Engineer: The target is an SseB-like protein of the type III secretion system, from Micromonosporaceae. The site mixes small glycines and alanines with greasy leucines and charged side chains. How does a minibinder cover such an uneven surface while satisfying its charges?

Target: MTDESGATPEIRAILDRSALQSYARGHVHVGEVLGEVTAERDTVIGIPAAALSAAHAAHLDDKDARALLRLVASLPSTTVLDLDRQAAEDMAGALVVTDGDLSLAHGVWAANDLGVLYLTADPGAVSALVPADNILTIPRDDA

Starting binder: SEEERRKEIIENIEIFLADLDMMIEYLKRRIEESSEAGDEERKKKYERKLKRAEELKKRWEKKLEELKQ

The predicted pose of the binder on its target:
Amino acid sequence: MTDESGATPEIRAILDRSALQSYARGHVHVGEVLGEVTAERDTVIGIPAAALSAAHAAHLDDKDARALLRLVASLPSTTVLDLDRQAAEDMAGALVVTDGDLSLAHGVWAANDLGVLYLTADPGAVSALVPADNILTIPRDDA
Amino acid sequence: SEEERRKEIIENIEIFLADLDMMIEYLKRRIEESSEAGDEERKKKYERKLKRAEELKKRWEKKLEELKQ
Repeated sequence: MTDESGATPEIRAILDRSALQSYARGHVHVGEVLGEVTAERDTVIGIPAAALSAAHAAHLDDKDARALLRLVASLPSTTVLDLDRQAAEDMAGALVVTDGDLSLAHGVWAANDLGVLYLTADPGAVSALVPADNILTIPRDDA
Repeated sequence: SEEERRKEIIENIEIFLADLDMMIEYLKRRIEESSEAGDEERKKKYERKLKRAEELKKRWEKKLEELKQ
């Protein structure tokens, strides 16, 4: 039960696989967003479990990148969104429209279900899937 | 309470800064690896990322100091 004590933090935005991979490559723009959320009361960034798994898979041979992924997922300003039974059943439509890309589907479904911002380094991949006003683009590494 | 929330925010920023230090160490290792490989383009890329990470750290250290006052 929530009250003004803020016992249940509010998810402000969803961080997708491309944004996680950007952080894992040492690009600090995700860190800038995390710093701002860390200073706010009762807010967190949601990390879809399927996106986290896909980001780790992309860096299996890179222990340092995987350590960064573990660190971002362990911050008090983040929460990993489980792919539990209800999420699995409810994201089926997202899974169809993403051509079976579970990582993308989990994040798209979560952002749309919660009505929150979607942080991505690949806005073209989600431009038809989430409201344009909710897309926050992480600049590419050379920006 | 307000005091408890302020202490929690301070603690969370301290954890964030500790994690940022780990990214800084990662970037320093990548710079060393790139230098040893003679890959000047990659080295410069990581040096720019390191500068940005250090700037972010300085900003949040200042904000942390302000909150503790």

Analyst: It starts with two helices against that surface, combining nonpolar packing with salt bridges. All structures and binding effects here are model predictions, and experiments might show otherwise. Each round mutates the parent, the best binder so far, and is compared with it.

Engineer: Round 1 is E2L+I13W+I15M+L56K. Binder E2 pairs with target R41, while I13, I15 and L56 rest on target T38, P76 and G31/E32, respectively.

Analyst: Predicted affinity decreases sharply, and no reliable pose emerges. Tryptophan may be too bulky and lysine costly to bury, but their effects cannot be separated.

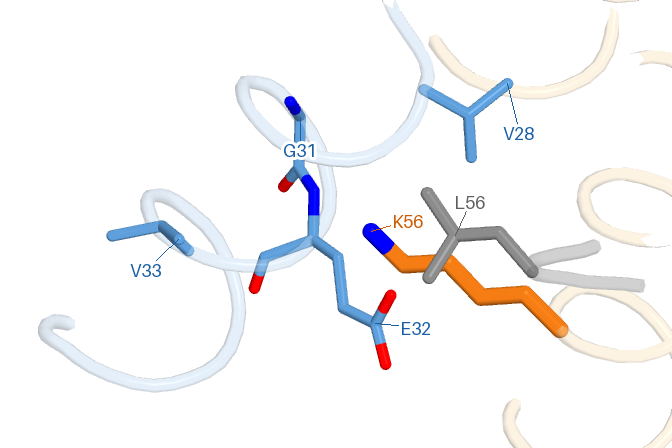
L56K near target V28, G31, E32 and V33, with the old side chain gray, the new one orange and target residues blue. These views use one predicted model apiece and draw its polar contacts as dashes; the description keeps to bonds found in a majority of the models.

Engineer: Round 2 tries I13D+Y46I+K49A+W60M. Binder I13 meets target T38, and Y46 grazes target R25. K49 bonds to target R25's backbone and D141; W60 covers target G35, E36 and A39.

Analyst: This is predicted to impair binding severely, leaving the placement uncertain. Putting a charge at a packing position while shrinking other contacts plausibly costs too much.

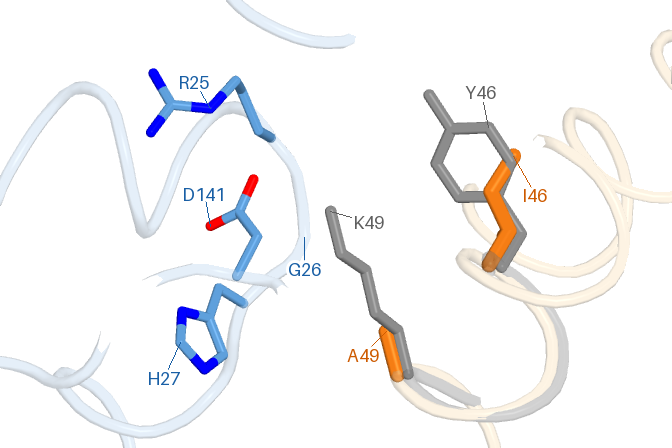
K49A and Y46I, overlaid on the parent's pose, near target R25, G26, H27 and D141.

Engineer: What about R30E in round 3? That arginine forms salt bridges with target D62 and D64.

Analyst: Predicted affinity decreases. The glutamate sits near target D64, so repulsion probably replaces attraction. Binder I9 also loses contact with target A39.

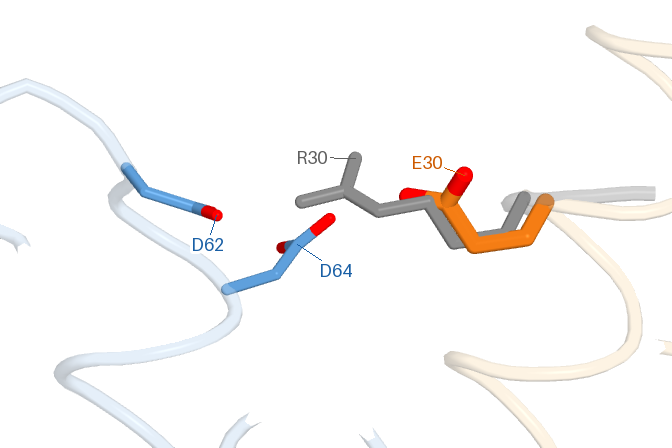
R30E beside target D62 and D64.

Engineer: Round 4 is R52I, in the second helix, where arginine hydrogen-bonds to the backbone of target A143.

Analyst: That alone is predicted to impair binding greatly, with no dependable pose. Isoleucine lacks both the reach and the hydrogen-bond donors, suggesting a need for a long polar side chain.

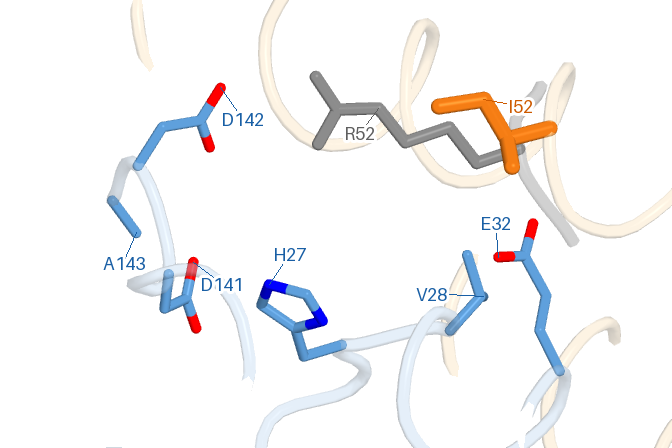
R52I near target H27, V28, E32 and D141 to A143.

Engineer: Round 5 combines E2D+L27I+L56K+K63R. Binder E2 and K63 pair with target R41 and E36; L27 touches target G26, and L56 target G31 and E32.

Analyst: Predicted affinity decreases steeply, and the complex is unresolved. L56K is the least conservative mutation and also appears in round 1, making it a suspect, though never in isolation.

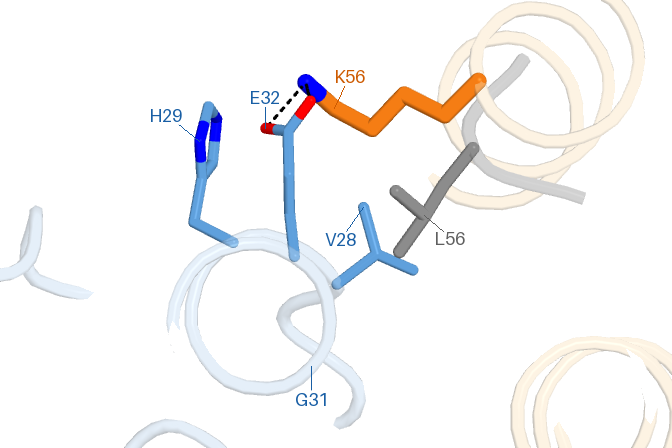
L56K near target V28, H29, G31 and E32.

Engineer: Round 6 brings R5K+K49F+R52N+R59S. Binder R5 pairs with target D42, K49 holds target R25 and D141, R52 bonds to target A143, and R59 skims target E32.

Analyst: The set is predicted to impair binding heavily, and no convincing pose remains. It strips positive charge from the second helix, which probably suits the nearby target acids poorly.

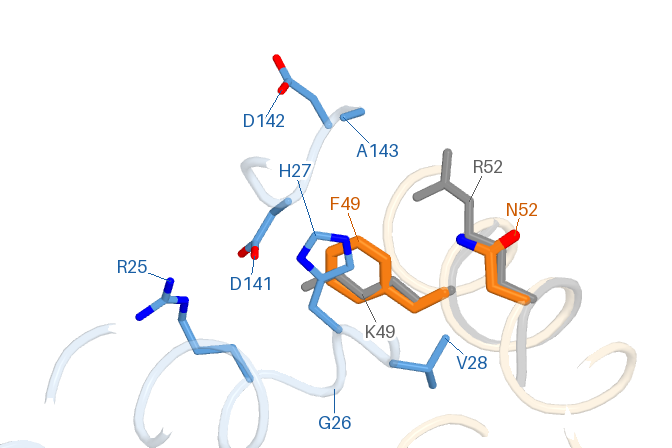
K49F and R52N, overlaid on the parent's pose, near target R25 to V28 and D141 to A143.

Engineer: In round 7, D19L+L27Y+R30Y+L56Y replaces the binder's contacts with target L71/L75, G26, D62/D64 and G31/E32, respectively. What follows?

Analyst: A large decrease in predicted affinity, without a trustworthy pose. Leucine looks reasonable beside the target's leucines, but the tyrosines may crowd the surface, and R30's charge is gone.

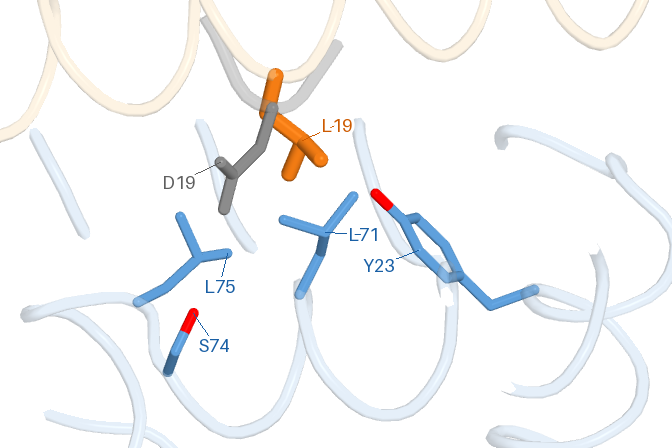
D19L, overlaid on the parent's pose, near target Y23, L71, S74 and L75.

Engineer: Round 8 tests K49L alone. The lysine hydrogen-bonds to target R25's backbone and pairs with target D141.

Analyst: It is predicted to impair binding. Binder L49 and M23 now touch target H27, but the lysine's bonds vanish, as do binder R30's bridge to target D64 and I9's contact with target A39. Nonpolar packing apparently cannot replace those polar links.

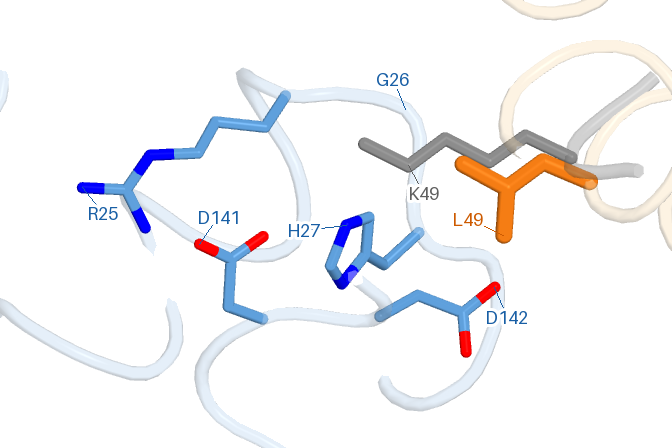
K49L near target R25, G26, H27, D141 and D142.

Engineer: Round 9 is I15V+F16Q+D19V, midway along the first helix. Binder I15 touches target P76, F16 covers target G31, L34 and G35, and D19 meets target L71 and L75.

Analyst: Predicted affinity decreases drastically, with no credible pose. Glycines leave room for a flat ring to lie against the target's helix, which glutamine may fill poorly. Valines also tend to destabilize helices.

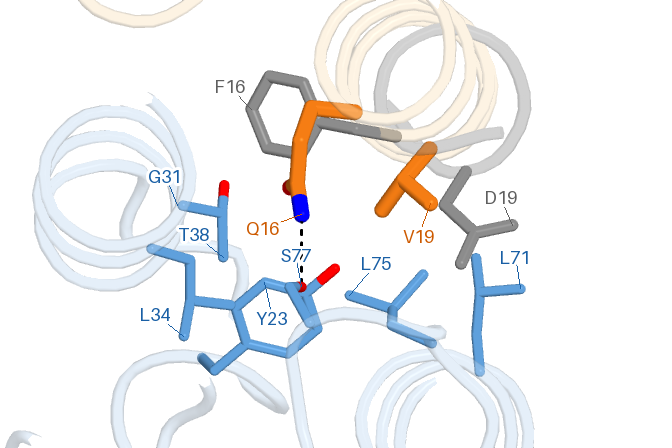
F16Q and D19V near target Y23, G31, L34, T38, L71, L75 and S77.

Engineer: And M22L, in round 10? The methionine leans on target L71.

Analyst: Predicted affinity decreases. Leucine still reaches target L71, while binder I9 loses target A39. The local contacts offer no clear explanation.

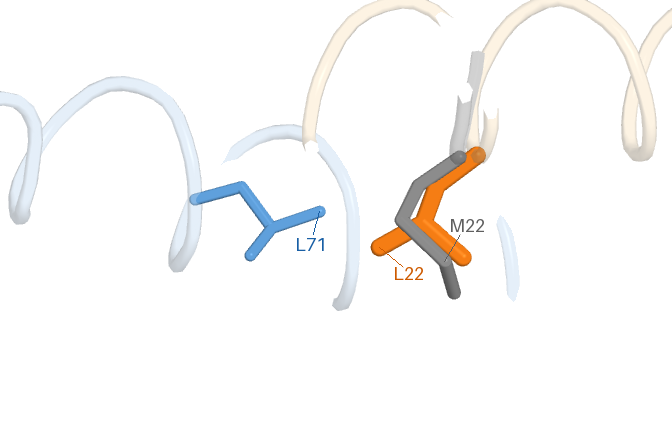
M22L beside target L71.

Engineer: Round 11 tries Y26I. This tyrosine hydrogen-bonds to target A24's backbone and lies against target R25, G26, D64 and L68.

Analyst: It is predicted to improve binding and becomes the parent. Isoleucine keeps only target D64 and L68, and binder M23 loses target V28. The contacts alone don't explain the gain; perhaps a smaller nonpolar side chain seats more comfortably.

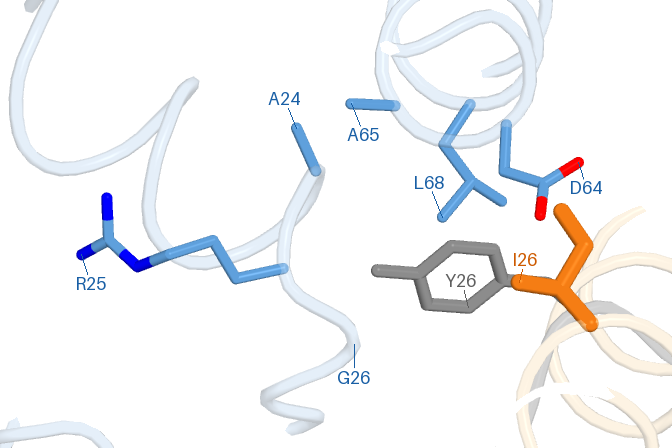
Y26I near target A24, R25, G26, D64, A65 and L68.

Engineer: Round 12 is E2R+F16M+R52K. Binder E2 pairs with target R41, F16 spans target G31, L34 and G35, and R52 bonds to target A143.

Analyst: Predicted affinity decreases markedly. Binder R2 has no stable partner, M16 retains only target L34, and K52 just brushes target V28. Binder W60 shifts from target E36 and A39 toward G31, which L56 loses. A new bridge from binder R59 to target E32 seems insufficient compensation.

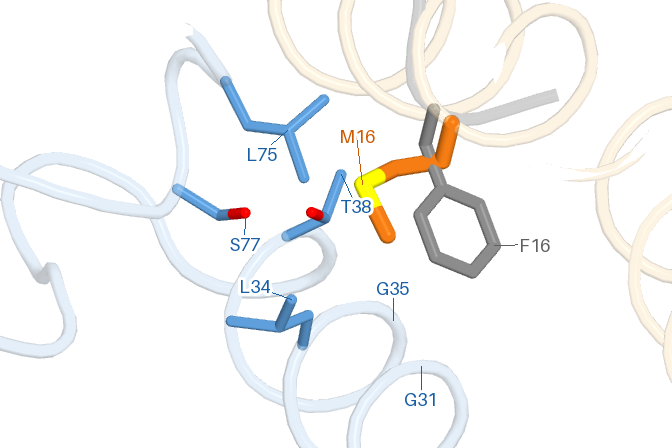
F16M near target G31, L34, G35, T38, L75 and S77.

Engineer: Round 13 takes R30Y alone, replacing the arginine that bridges target D62 and D64.

Analyst: This is predicted to impair binding. Tyrosine rests against target D64 but forms no salt bridge. Together with R30E, that suggests the positive charge matters.

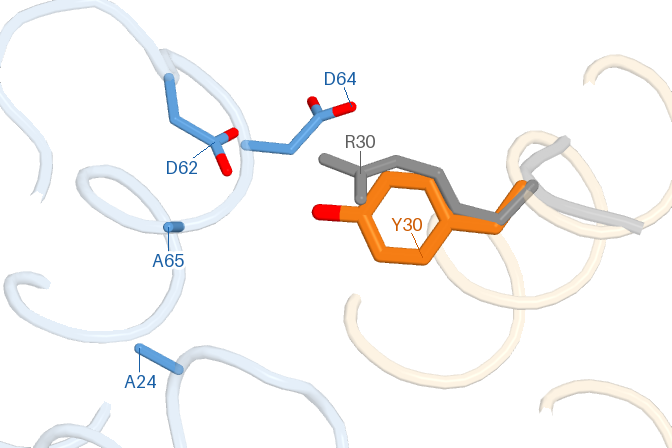
R30Y near target A24, D62, D64 and A65.

Engineer: Round 14 combines I13L+E25N+I26M. Binder I13 touches target T38, E25 has no lasting partner, and I26 meets target D64 and L68.

Analyst: Predicted affinity increases, and all three carry forward. Binder L13 keeps target T38, N25 stays free, and M26 adds target R25. Binder R52 gains target V28, while K49 loses target G26. Methionine's flexible reach may help, though the credit belongs to the set.

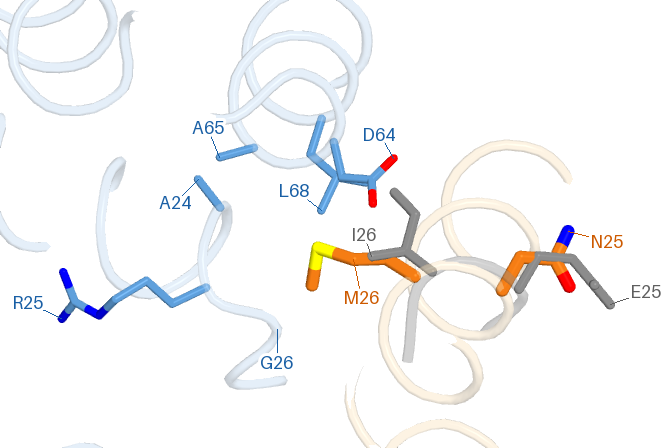
I26M and E25N near target A24, R25, G26, D64, A65 and L68.

Engineer: What does M22V+M23I+L56S do in round 15? Binder M22 touches target L71, M23 target Y23, G26 and L68, and L56 target G31 and E32.

Analyst: It is predicted to impair binding. Binder V22 adds target L68, I23 keeps its partners, and S56, R59 and W60 all bond to target E32. However, binder M26 loses target R25, and W60 target A39. Polar bonds may not repay the lost packing.

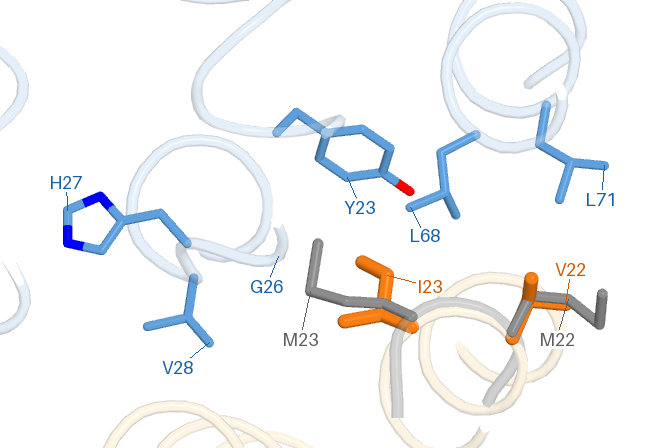
M23I and M22V near target Y23, G26, H27, V28, L68 and L71.

Engineer: Round 16 is E4Y+R5A+L27M. Binder E4 sits near the target's own E4, R5 now rests on target R41, and L27 grazes target R25 and G26.

Analyst: Predicted affinity decreases. Binder Y4 finds no steady partner, A5 still touches target R41, and M27 settles on target G26. With a like-charge pairing removed, these contacts leave the decline unexplained.

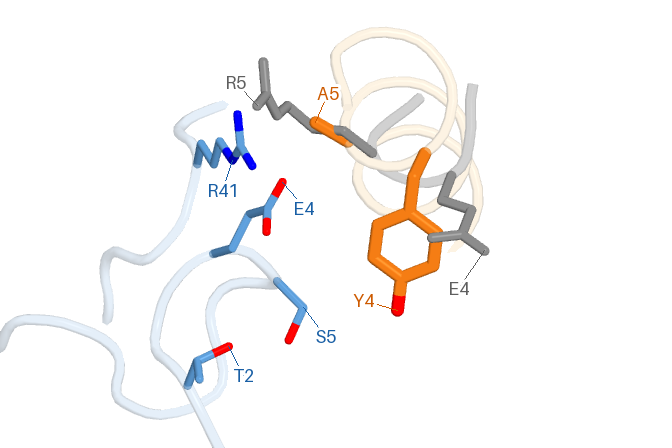
R5A and E4Y near target T2, E4, S5 and R41.

Engineer: Round 17 tries L13I+I15A+F16E+R29M. Binder L13 and I15 touch target T38 and P76, F16 covers target G31, L34 and G35, and R29 pairs with target D64.

Analyst: These are predicted to impair binding severely, and the pose is uncertain. Burying glutamate in the phenyl ring's place is probably expensive, though trimming I15 and neutralizing R29 could contribute.

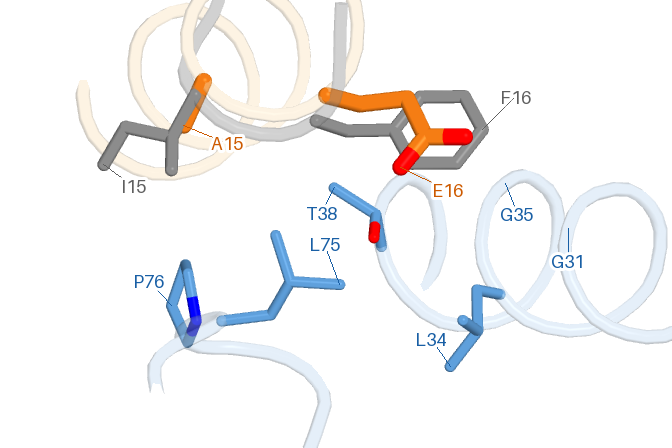
F16E and I15A, overlaid on the parent's pose, near target G31, L34, G35, T38, L75 and P76.

Engineer: Round 18 is K49R. The lysine still holds target R25's backbone and D141.

Analyst: Predicted affinity is essentially unchanged, so the parent stays. Arginine keeps the backbone bond, touches target H27 and trades target D141 for D142. Either positive side chain seems to serve.

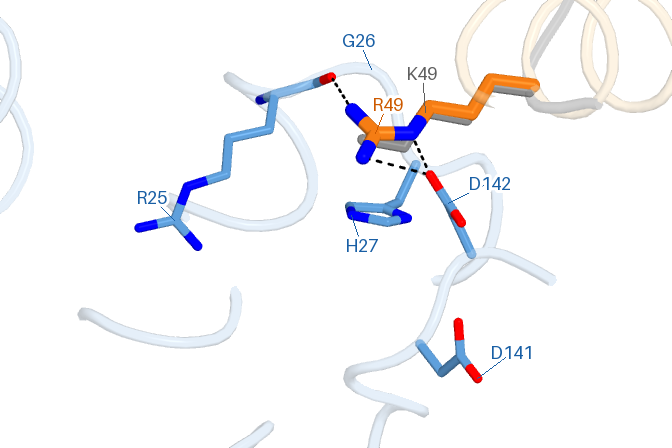
K49R near target R25, G26, H27, D141 and D142.

Engineer: Round 19 is R5E+E8K+R48E+K49R. Binder R5 rests on target R41, E8 has no stable partner, R48 skims target D142, and K49 holds target R25 and D141.

Analyst: The combination is predicted to improve binding and becomes the parent. Binder R49 bonds to the backbones of target R25 and A143 and touches target H27, without the salt bridge. Binder E5 grazes target R41, while K8 and E48 have no steady partners. Since K49R alone is neutral, the other mutations probably contribute, perhaps by easing repulsion near target R41 or repositioning the arginine.

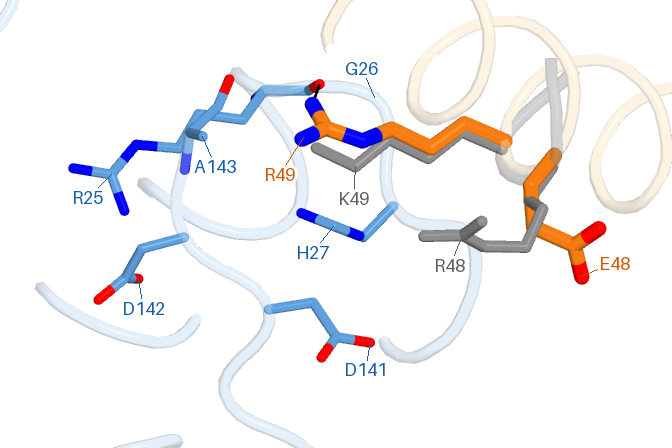
K49R and R48E near target R25, G26, H27 and D141 to A143.

Engineer: Which design comes out best overall?

Analyst: That one, with a confidently modelled interface and a large increase in predicted affinity over the start. It carries R5E+E8K+I13L+E25N+Y26M+R48E+K49R.

Final binder: SEEEERKKIIENLEIFLADLDMMINMLKRRIEESSEAGDEERKKKYEERLKRAEELKKRWEKKLEELKQ

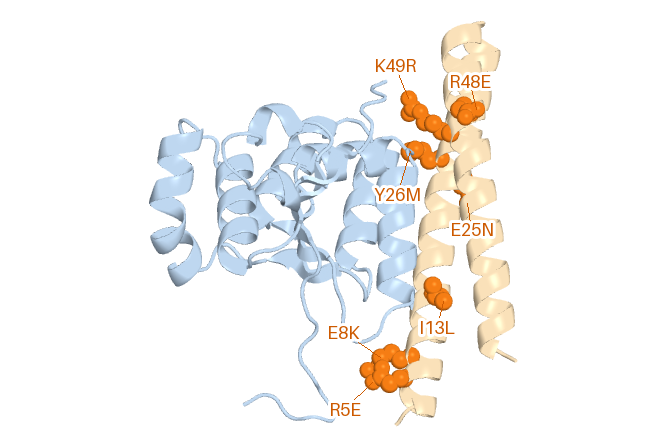
The final complex, with the target pale blue, the binder pale orange and side chains that differ from the start as orange spheres.

Engineer: So what does this target want from a binder?

Analyst: The predictions favor a largely nonpolar face with positive charges at one end. On the first helix, binder F16 lies over target G31, L34 and G35, flanked by aliphatic residues at 9, 13 and 15. Methionines at binder 22, 23 and 26 cover the patch around target L68 and L71; at 26, isoleucine is preferred to tyrosine, and methionine arrives with a further gain. On the second helix, binder L56 and W60 cover the target helix from G31 to A39. Support for F16, L56 and W60 comes only from combined mutations.

Single mutations argue for keeping binder R30 opposite target D62 and D64, lysine or arginine at 49 for target R25's backbone, and arginine at 52, although its backbone bond is absent from the final model. The predictions discourage an acid or tyrosine at binder 30, aliphatic replacements at 49 or 52, leucine at 22 and, more tentatively, polar or charged side chains at 13, 16 and 56.